Side-chain choices in a nanobody against a bacterial response regulator domain

The target is a bacterial protein containing a response regulatory domain. Its binding site combines a loop, G68 to T71, with several helical segments. The loop offers the acidic E69 beside the nonpolar M70. One helical stretch runs from I73 to R82, flanked by L49, V52 and E53 on one side and by Y97, M98, Q101 and K104 on the other.

Target sequence: MHEKKRIDKMKEKILVVEDEWIIANDIKDSLADMGYRVTAIASSGEDALAKVEEEPPDLVLMDIVLKGEMTGIATAQAIRARRDIPVIFLTAYDNQYMVDQAKKIDSSGYLLKPFKDRELHIAIDMALHKKQQSGS

Starting nanobody: DVQLQASGGGSVQAGGSLRLSCVASQNIARIFQMGWYRQVPGSQRERVALIAGDLIKYAGSVEGRFTISRDNAKNSIYLQMNNLKPEDSAVYYCRAWTVGSYWGQGTQVTVSS

Modelled complex:
């Protein structure tokens, strides 16, 4: 119990923002198998902002298309205006116009669905490595 | 915080046109998502139009009649409203998504029969 609690506390924390529950749980299970801790699943941009304040994650996985009034990109801008948290966008082929626009104003990573667990793991590791290099 | 100044409202007869403007206090090129909302007293604000990069969406009741546009050089977004109907009468607000949401002061649109 003590070692498991210490290991869980040391795991990188991921917030998953995805409005399709089955997809979100599949991602959560994959992340757990990779050794990450999922702090929450948020189904909208507004929910994601609340979840970030409740327990700040080390990284956010964000579906670029979300229900509600906020796009994933606008949500990422709002998160990053307050906290230095890397964001990886989960995209589909028909979202390419949004990805192209986001590259002009956001340096977050992008991952095309469907993706393999290895692709997800590499993308997360790369994003977290960049955050560590931004130290003073 | 961004400050928004909406203008261009007024009274017009049905079938007429108005162009609303919203000027921001900061460079909107870095604000990905902006939009127009409207509110009739006693109701919630409803989205009329959204612009997020190249993505543009309209409420079904205004599609084909209203056009949102964005001019980063003038720090402005616009709403061209054509073929206005009495049910379009409302206070119109512009919105920018930054560290949360910021609402501009509204501009009244009144469409008479």
């Amino acid at each position: 119990m003590h070692e498991k609690k210490r290991i869980d506390k040391m795991k990188e924390k991921i917030l998953v923002v995805e409005d399709e529950w089955i997809i979100a749980n599949d991602i959560k299970d994959s992340l757990a198998d990779m050794g990450y801790r999922v702090t929450a699943i948020a189904s909208s941009g507004e929910d994601a902002l609340a979840k970030v304040e409740e327990e700040p994650p080390d990284l956010v996985l964000m579906d670029i298309v979300l229900k509600g009034e906020m796009t994933g990109i606008a949500t990422a801008q709002a998160i990053r205006a307050r906290r230095d948290i890397p964001v990886i966008f989960l995209t589909a082929y028909d979202n390419q116009y949004m990805v192209d626009q986001a590259k002009k104003i956001d340096s977050s990573g992008y991952l095309l669905k469907p993706f393999k667990d290895r692709e997800l793991h590499i993308a997360i590791d790369m994003a977290l490595h960049k955050k560590q290099q931004s130290g003073s | 915080d961004v400050q928004l100044q909406a203008s261009g409202g007024g009274s017009v007869q049905a079938g007429g046109s108005l162009r609303l403007s919203c000027v921001a206090s900061q460079n909107i090129a870095r604000i990905f998502q902006m939009g127009w909302y409207r509110q009739v007293p006693g109701s919630q604000r409803e989205r009329v139009a959204l612009i997020a990069g190249d993505l543009i969406k309209y409420a079904g009741s205004v599609e084909g009649r209203f056009t949102i546009s964005r001019d980063n050089a003038k720090n402005s977004i616009y709403l061209q409203m054509n073929n206005l109907k009495p049910e379009d009468s409302a206070v119109y607000y512009c919105r920018a998504w930054t560290v949360g949401s910021y609402w501009g002061q509204g501009t009244q649109v009144t469409v008479s029969s």

All structures and changes in binding described here are predictions, not measurements. Residues are numbered sequentially along each chain, not by an antibody convention.

In the starting nanobody, CDR1 meets the middle of the site, with F32 against the target's I73 and Q101 and Q33 hydrogen-bonded to the loop. The binder's Y37 and R95 both engage the target's E69. CDR2 reaches the target's Y97 and Q101, while CDR3 rests on M70, A81 and R82. Each variant is built on, and compared with, the best design so far. Substitutions always refer to the binder.

Modelling I31F/L55I/R95Y suggests much poorer binding to the target. Originally, I31 in CDR1 grazes the target's Q77, L55 in CDR2 rests on its Y97, and R95 in CDR3 forms a salt bridge with its E69. The variant has no reliable bound structure. Tyrosine cannot supply arginine's charge, but the loss cannot be assigned to any one of the three changes.

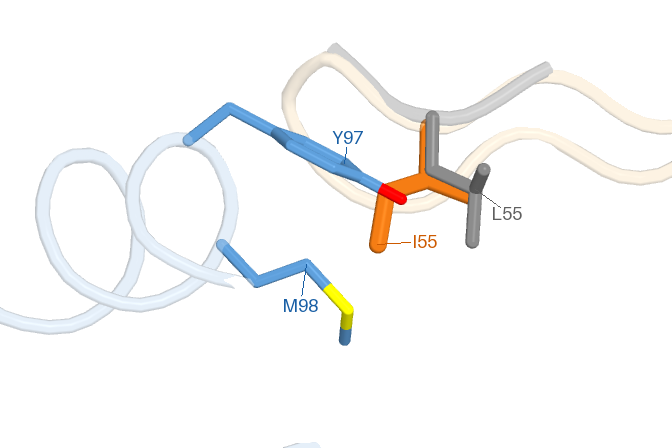
L55I near target Y97 and M98, with the variant laid onto the earlier pose, the old side chain gray, the new one orange and target residues blue. The close-ups each come from a single predicted structure, whose polar contacts are dashed; only those that persist from model to model count as bonds in the text.

The binder bearing I31Q is predicted to fall far below the starting design. Its placement on the target becomes uncertain, although I31 only brushes the target's Q77. So slight a contact does not explain the loss; isoleucine may instead support the shape of CDR1.

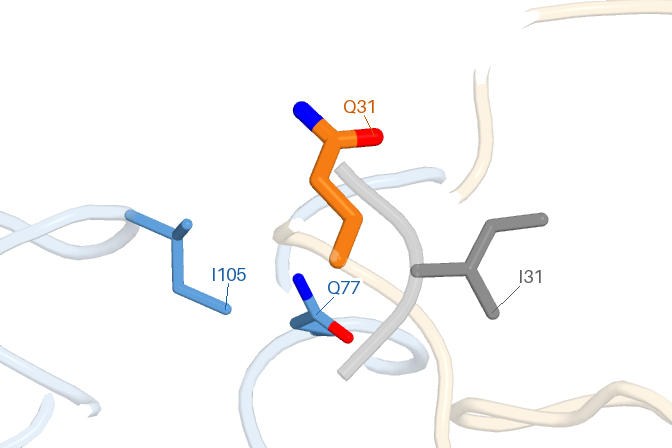
I31Q near target Q77 and I105, with the variant laid onto the earlier pose.

For F32L, the predicted outcome is a large loss of engagement. F32 in CDR1 lies against the target's I73 and Q101 and makes a backbone hydrogen bond to Q77. Leucine is also hydrophobic, but it lacks the broad, flat ring that probably fits this surface, and no dependable pose emerges.

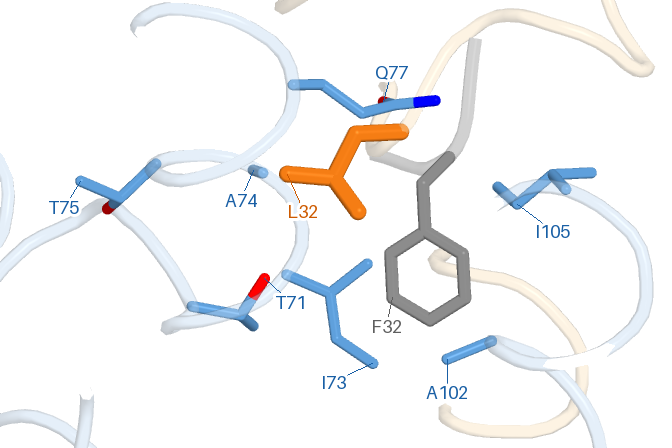
F32L near target I73, A74 and Q77, with the variant laid onto the earlier pose.

R95T is flagged for a possible loss of affinity. Threonine is short and neutral, so it cannot reproduce the salt bridge between R95 and the target's E69, and the modelled complex becomes uncertain. A long, positive side chain seems to suit this position. The starting design remains the best so far.

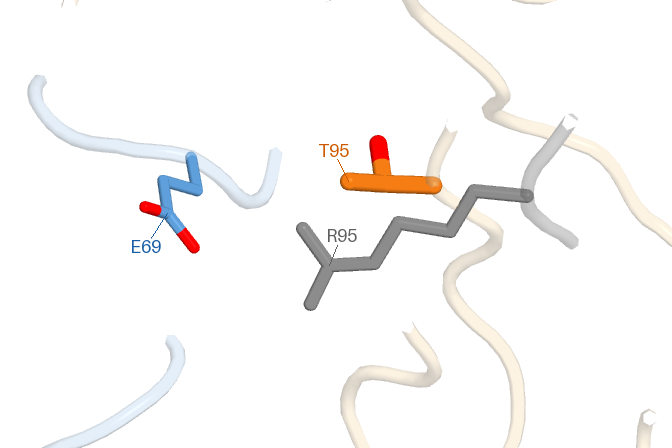
R95T beside target E69.

Calculations on G53N/D54E/V99W suggest better binding. In CDR3, V99 lay against the target's A81 and R82, whereas the larger W99 spreads over L49, E53, A78 and R82. In CDR2, D54 touched and hydrogen-bonded to the target's Q101. The longer E54 reaches K104 to form a salt bridge and makes backbone hydrogen bonds with Y97 and Q101. N53 lightly touches I73, Q77, Q101, K104 and I105, where glycine only grazed Q101.

The binder's F32 also moves, leaving I73 to pack against Q77, A78 and A81, and both it and R30 lose their backbone hydrogen bonds to Q77. Wider burial and the new charge pair plausibly outweigh these losses, although the individual contributions are unknown. All three substitutions are carried forward.

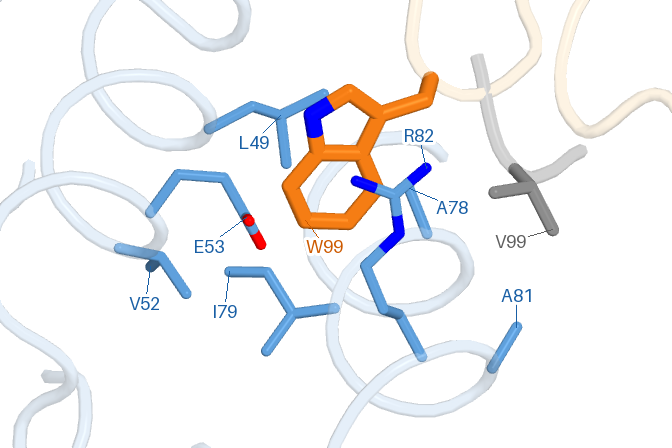
V99W among target L49, V52, E53, A78 and R82.

The binder bearing K57M is predicted to outperform the best design so far. K57 in CDR2 has no persistent target contact, and M57 only skims the target's T71, while the binder's E54 loses its backbone hydrogen bond to Y97. These contacts hardly account for a gain. Removing a charge at the edge of the interface may make that region easier to bury. K57M is kept.

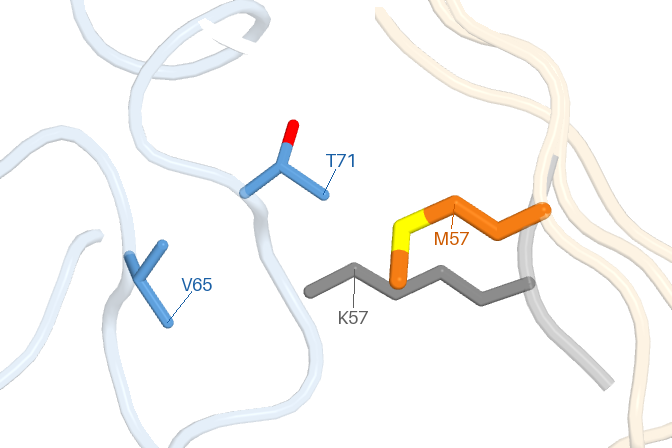
K57M near target V65 and T71.

With L55H, the expected outcome is a large loss. By this stage L55 nestles among the target's T71, I73, Y97, M98 and Q101, with a backbone hydrogen bond to Q101. The histidine variant cannot be placed reliably. Its rigid, polar ring is probably a poor match for a largely nonpolar recess that accommodates leucine.

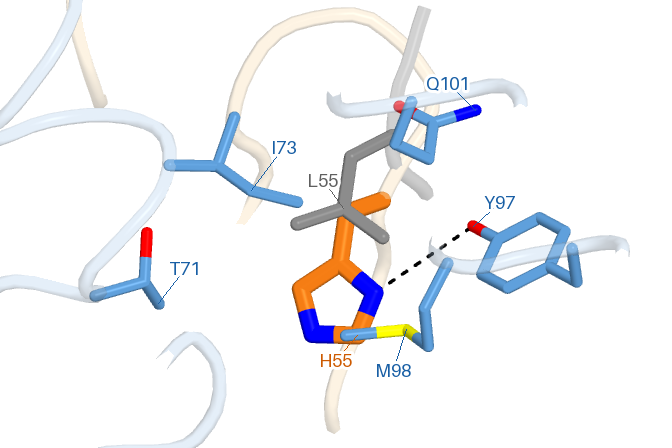
L55H among target T71, I73, Y97, M98 and Q101.

F32W/Q33T/T98F raises the prospect of a large drop in affinity. Before the change, F32 covers the target's A74, Q77, A78 and A81, and Q33 hydrogen-bonds to the backbone of E69 and T71 and to the T71 side chain. T98 in CDR3 only brushes L49 and M70. The variant enlarges two side chains and shortens a hydrogen-bonding one, and any of these changes could explain why it lacks a convincing pose.

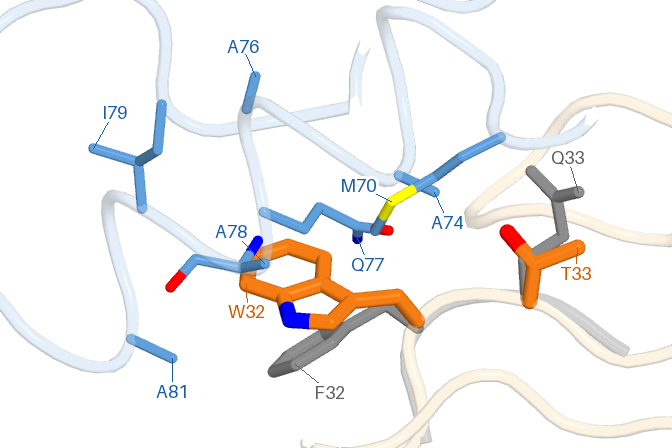
F32W and Q33T near target M70, A74, Q77 and A78, with the variant laid onto the earlier pose.

Modelling R95Q/W97L/W99K points to much weaker binding. In the best design so far, R95 now only grazes the target's E69, W97 lies on E69 and M70, and W99 lies on L49, E53 and R82. No trustworthy complex is found for the variant. It removes two large rings from CDR3 and puts a positive charge near the target's R82, all plausible but unseparated causes.

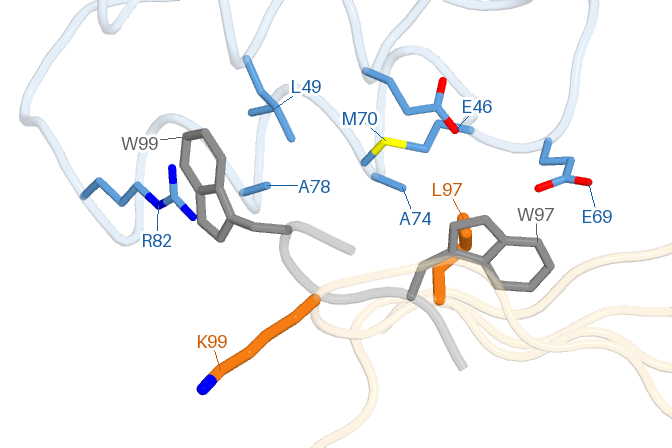
W97L and W99K near target L49, E69, M70 and R82.

The binder bearing F32L, now on the improved background, is predicted to do far worse than the best design so far. F32 has shifted to the target's A74, Q77, A78 and A81 since this substitution was first tried, yet leucine again leaves the pose unresolved. The small alanines probably form a shallow floor that a flat ring covers better than a branched chain.

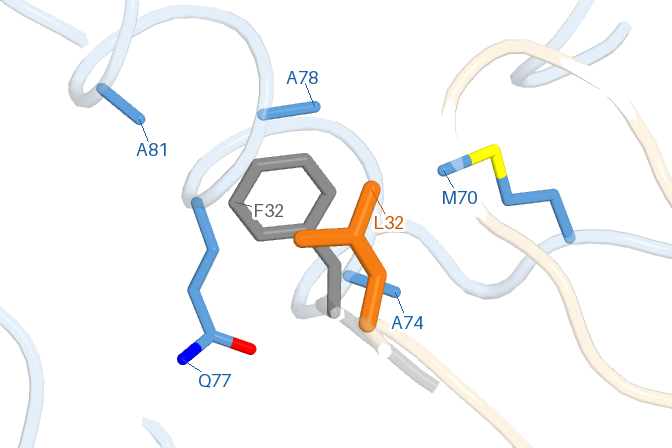
F32L near target A74, Q77, A78 and A81.

The computed outcome of F32M is a large loss of engagement. Methionine is flexible enough to adapt to many pockets, but it yields no reliable pose in place of the ring lying along the target's A74 to A81. Together with leucine, it suggests that hydrophobicity alone is insufficient here.

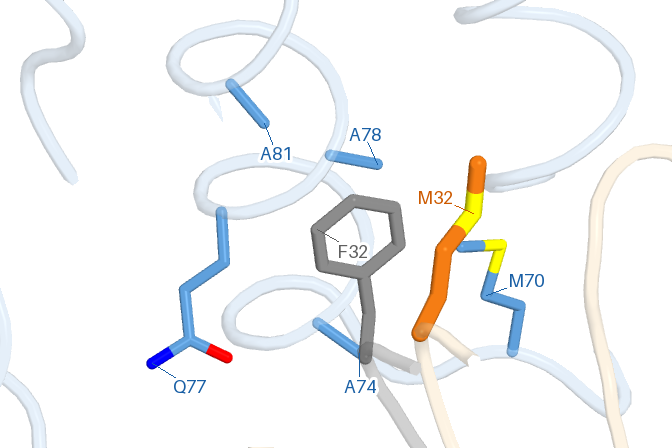
F32M near target M70, A74, Q77 and A78.

W97F is flagged for a possible gain in affinity. Phenylalanine retains tryptophan's packing against the target's E69 and M70, and new contacts appear elsewhere. The binder's framework residue R47 hydrogen-bonds to the backbone of E69, its L50 meets T71, and its W99 regains contact with A78. The smaller ring may let the nanobody settle more closely around the loop. W97F is carried forward.

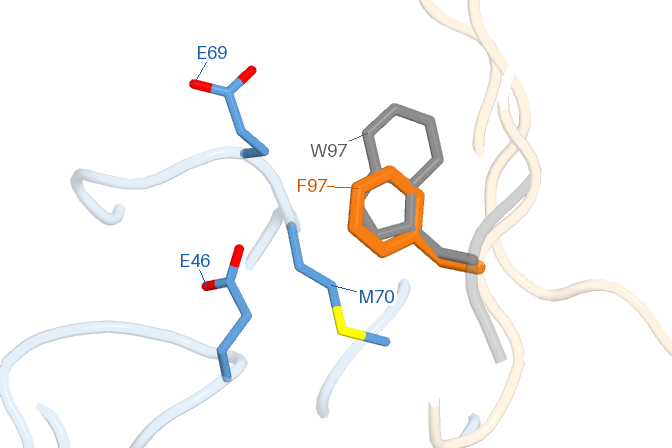
W97F near target E46, E69 and M70.

Calculations on F97P suggest much poorer binding, with no well-defined complex. Proline lacks the ring surface that F97 presents to the target's E69 and M70. It also restricts the backbone and removes an amide hydrogen, so it may distort CDR3.

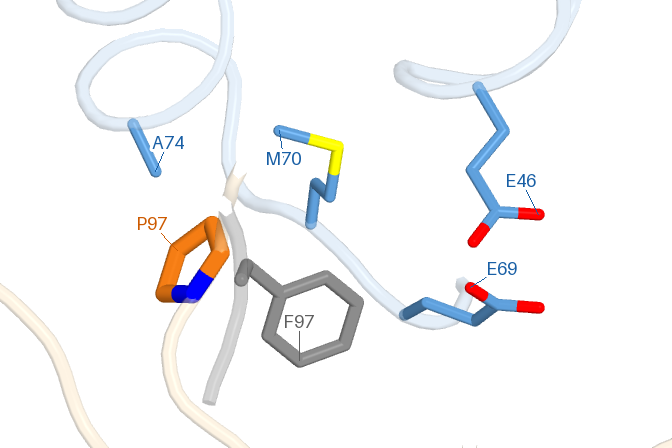
F97P near target E46, E69, M70 and A74.

The binder bearing T98I is expected to fall well behind the best design so far. T98 makes only glancing contact with the target's L49, M70 and A78, which does not explain why the variant loses a dependable pose. Threonine's small size or hydroxyl may help CDR3 hold its shape.

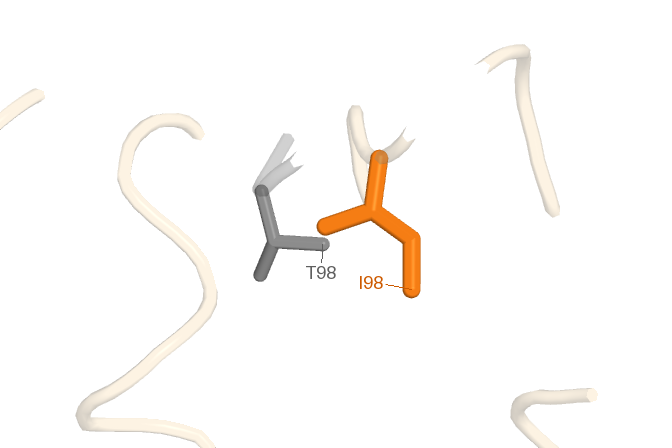
T98I, with no target residue close enough to be drawn.

For F32W alone, the predicted outcome is a large loss. A bound structure is obtained, and it shows the larger ring keeping the target's A74 and Q77 but exchanging A78 and A81 for I73 and I105. The binder's N53 loses contact with I105 and its L55 with T71, although E54 regains a backbone hydrogen bond to Y97. Tryptophan appears to intrude on space used by CDR2, so an aromatic ring here must also be of suitable size.

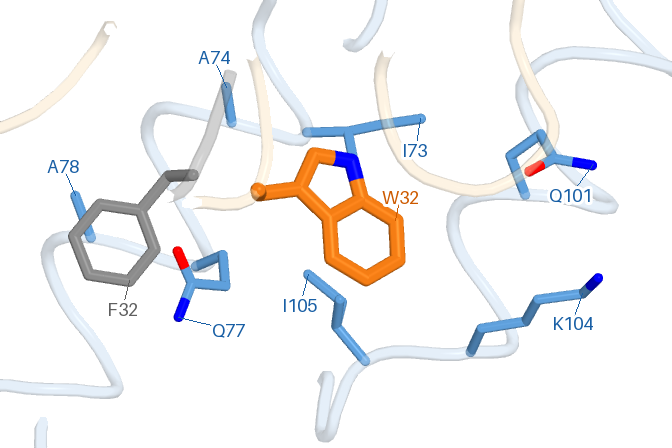
F32W near target I73, A74, Q77, A78 and I105.

F97R is flagged for a possible large loss of affinity. Arginine might seem suited to the target's nearby E46 and E69, but the variant has no credible pose. F97 packs against M70 as well as E69, and a flexible, charged chain probably cannot replace that nonpolar cover.

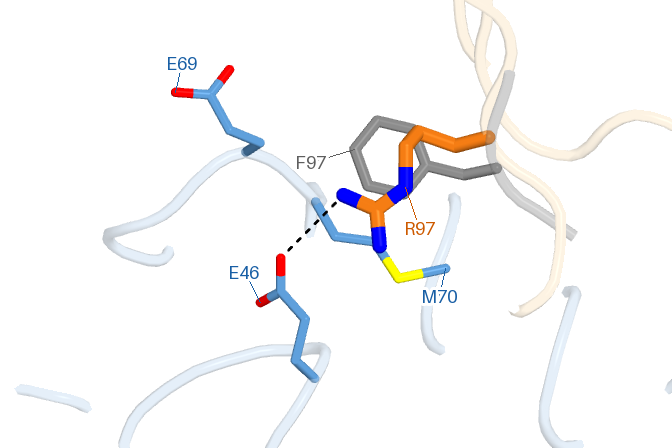
F97R near target E46, E69 and M70.

Modelling Q33M suggests much weaker binding, and the pose is again uncertain. Q33 rests on the target's A74 and hydrogen-bonds to the backbone of E69 and to both the backbone and side chain of T71. Methionine has a similar length but no amide, so it would probably bury these polar groups without satisfying them.

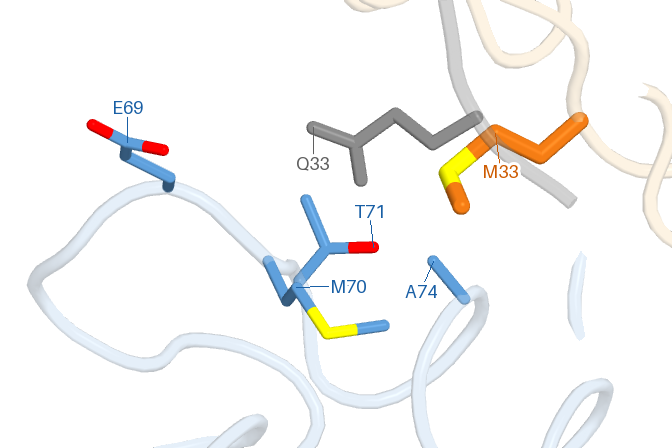
Q33M near target E69, M70, T71 and A74.

The binder bearing I28L is predicted to outperform the best design so far. Neither isoleucine nor leucine at this CDR1 position makes a lasting target contact, so the interface offers no direct explanation. An effect on the loop's own packing is possible. I28L is kept.

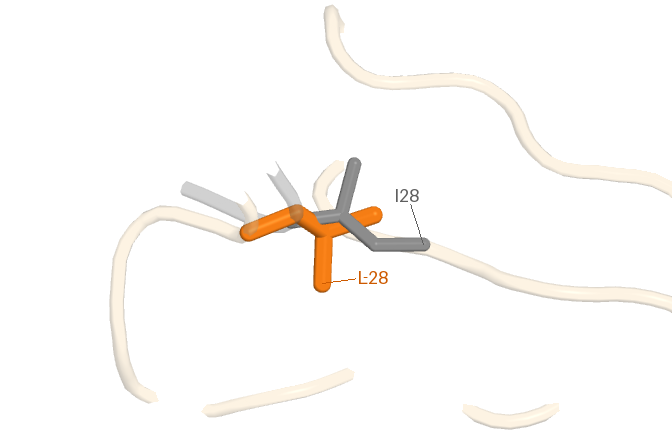
I28L, with no target residue close enough to be drawn.

The best design overall is therefore I28L/G53N/D54E/K57M/W97F/V99W. It is predicted to bind far better than the starting nanobody, and its interface is modelled with confidence.

Final nanobody: DVQLQASGGGSVQAGGSLRLSCVASQNLARIFQMGWYRQVPGSQRERVALIANELIMYAGSVEGRFTISRDNAKNSIYLQMNNLKPEDSAVYYCRAFTWGSYWGQGTQVTVSS

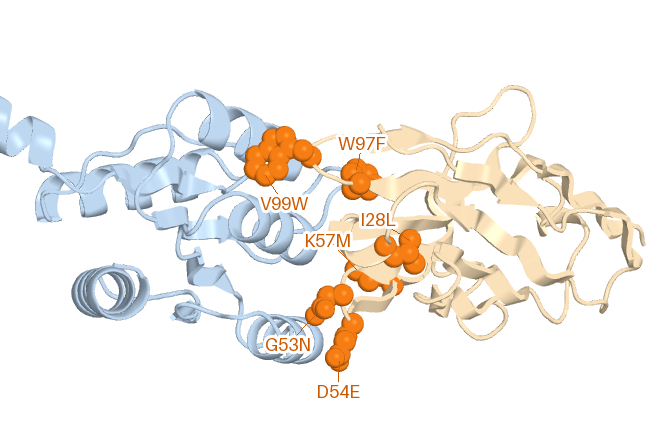
The final complex, with the target pale blue, the binder pale orange and side chains that differ from the start as orange spheres.

For this target, the predictions favor closely fitted nonpolar side chains around a polar grip on the loop. The binder needs phenylalanine at 32 along the target's A74 to A81, leucine at 55 among I73, Y97 and M98, and a ring at 97 over E69 and M70, preferably phenylalanine. Its Q33 supplies an amide to the loop, while Y37, R47 and R95 gather around the target's E69. At the flanks, W99 covers the target's L49, V52, E53 and R82, E54 pairs with K104, and N53 meets Q77 and I105, although these three are supported only as a group. Methionine at 57 and leucine at 28 are also favored, for less evident reasons.

The predictions argue against leucine, methionine or tryptophan at 32, histidine at 55, proline or arginine at 97, and removal of the amide at 33 or the long, positive side chain at 95. They also favor leaving I31 and T98 in place, despite how little either touches the target.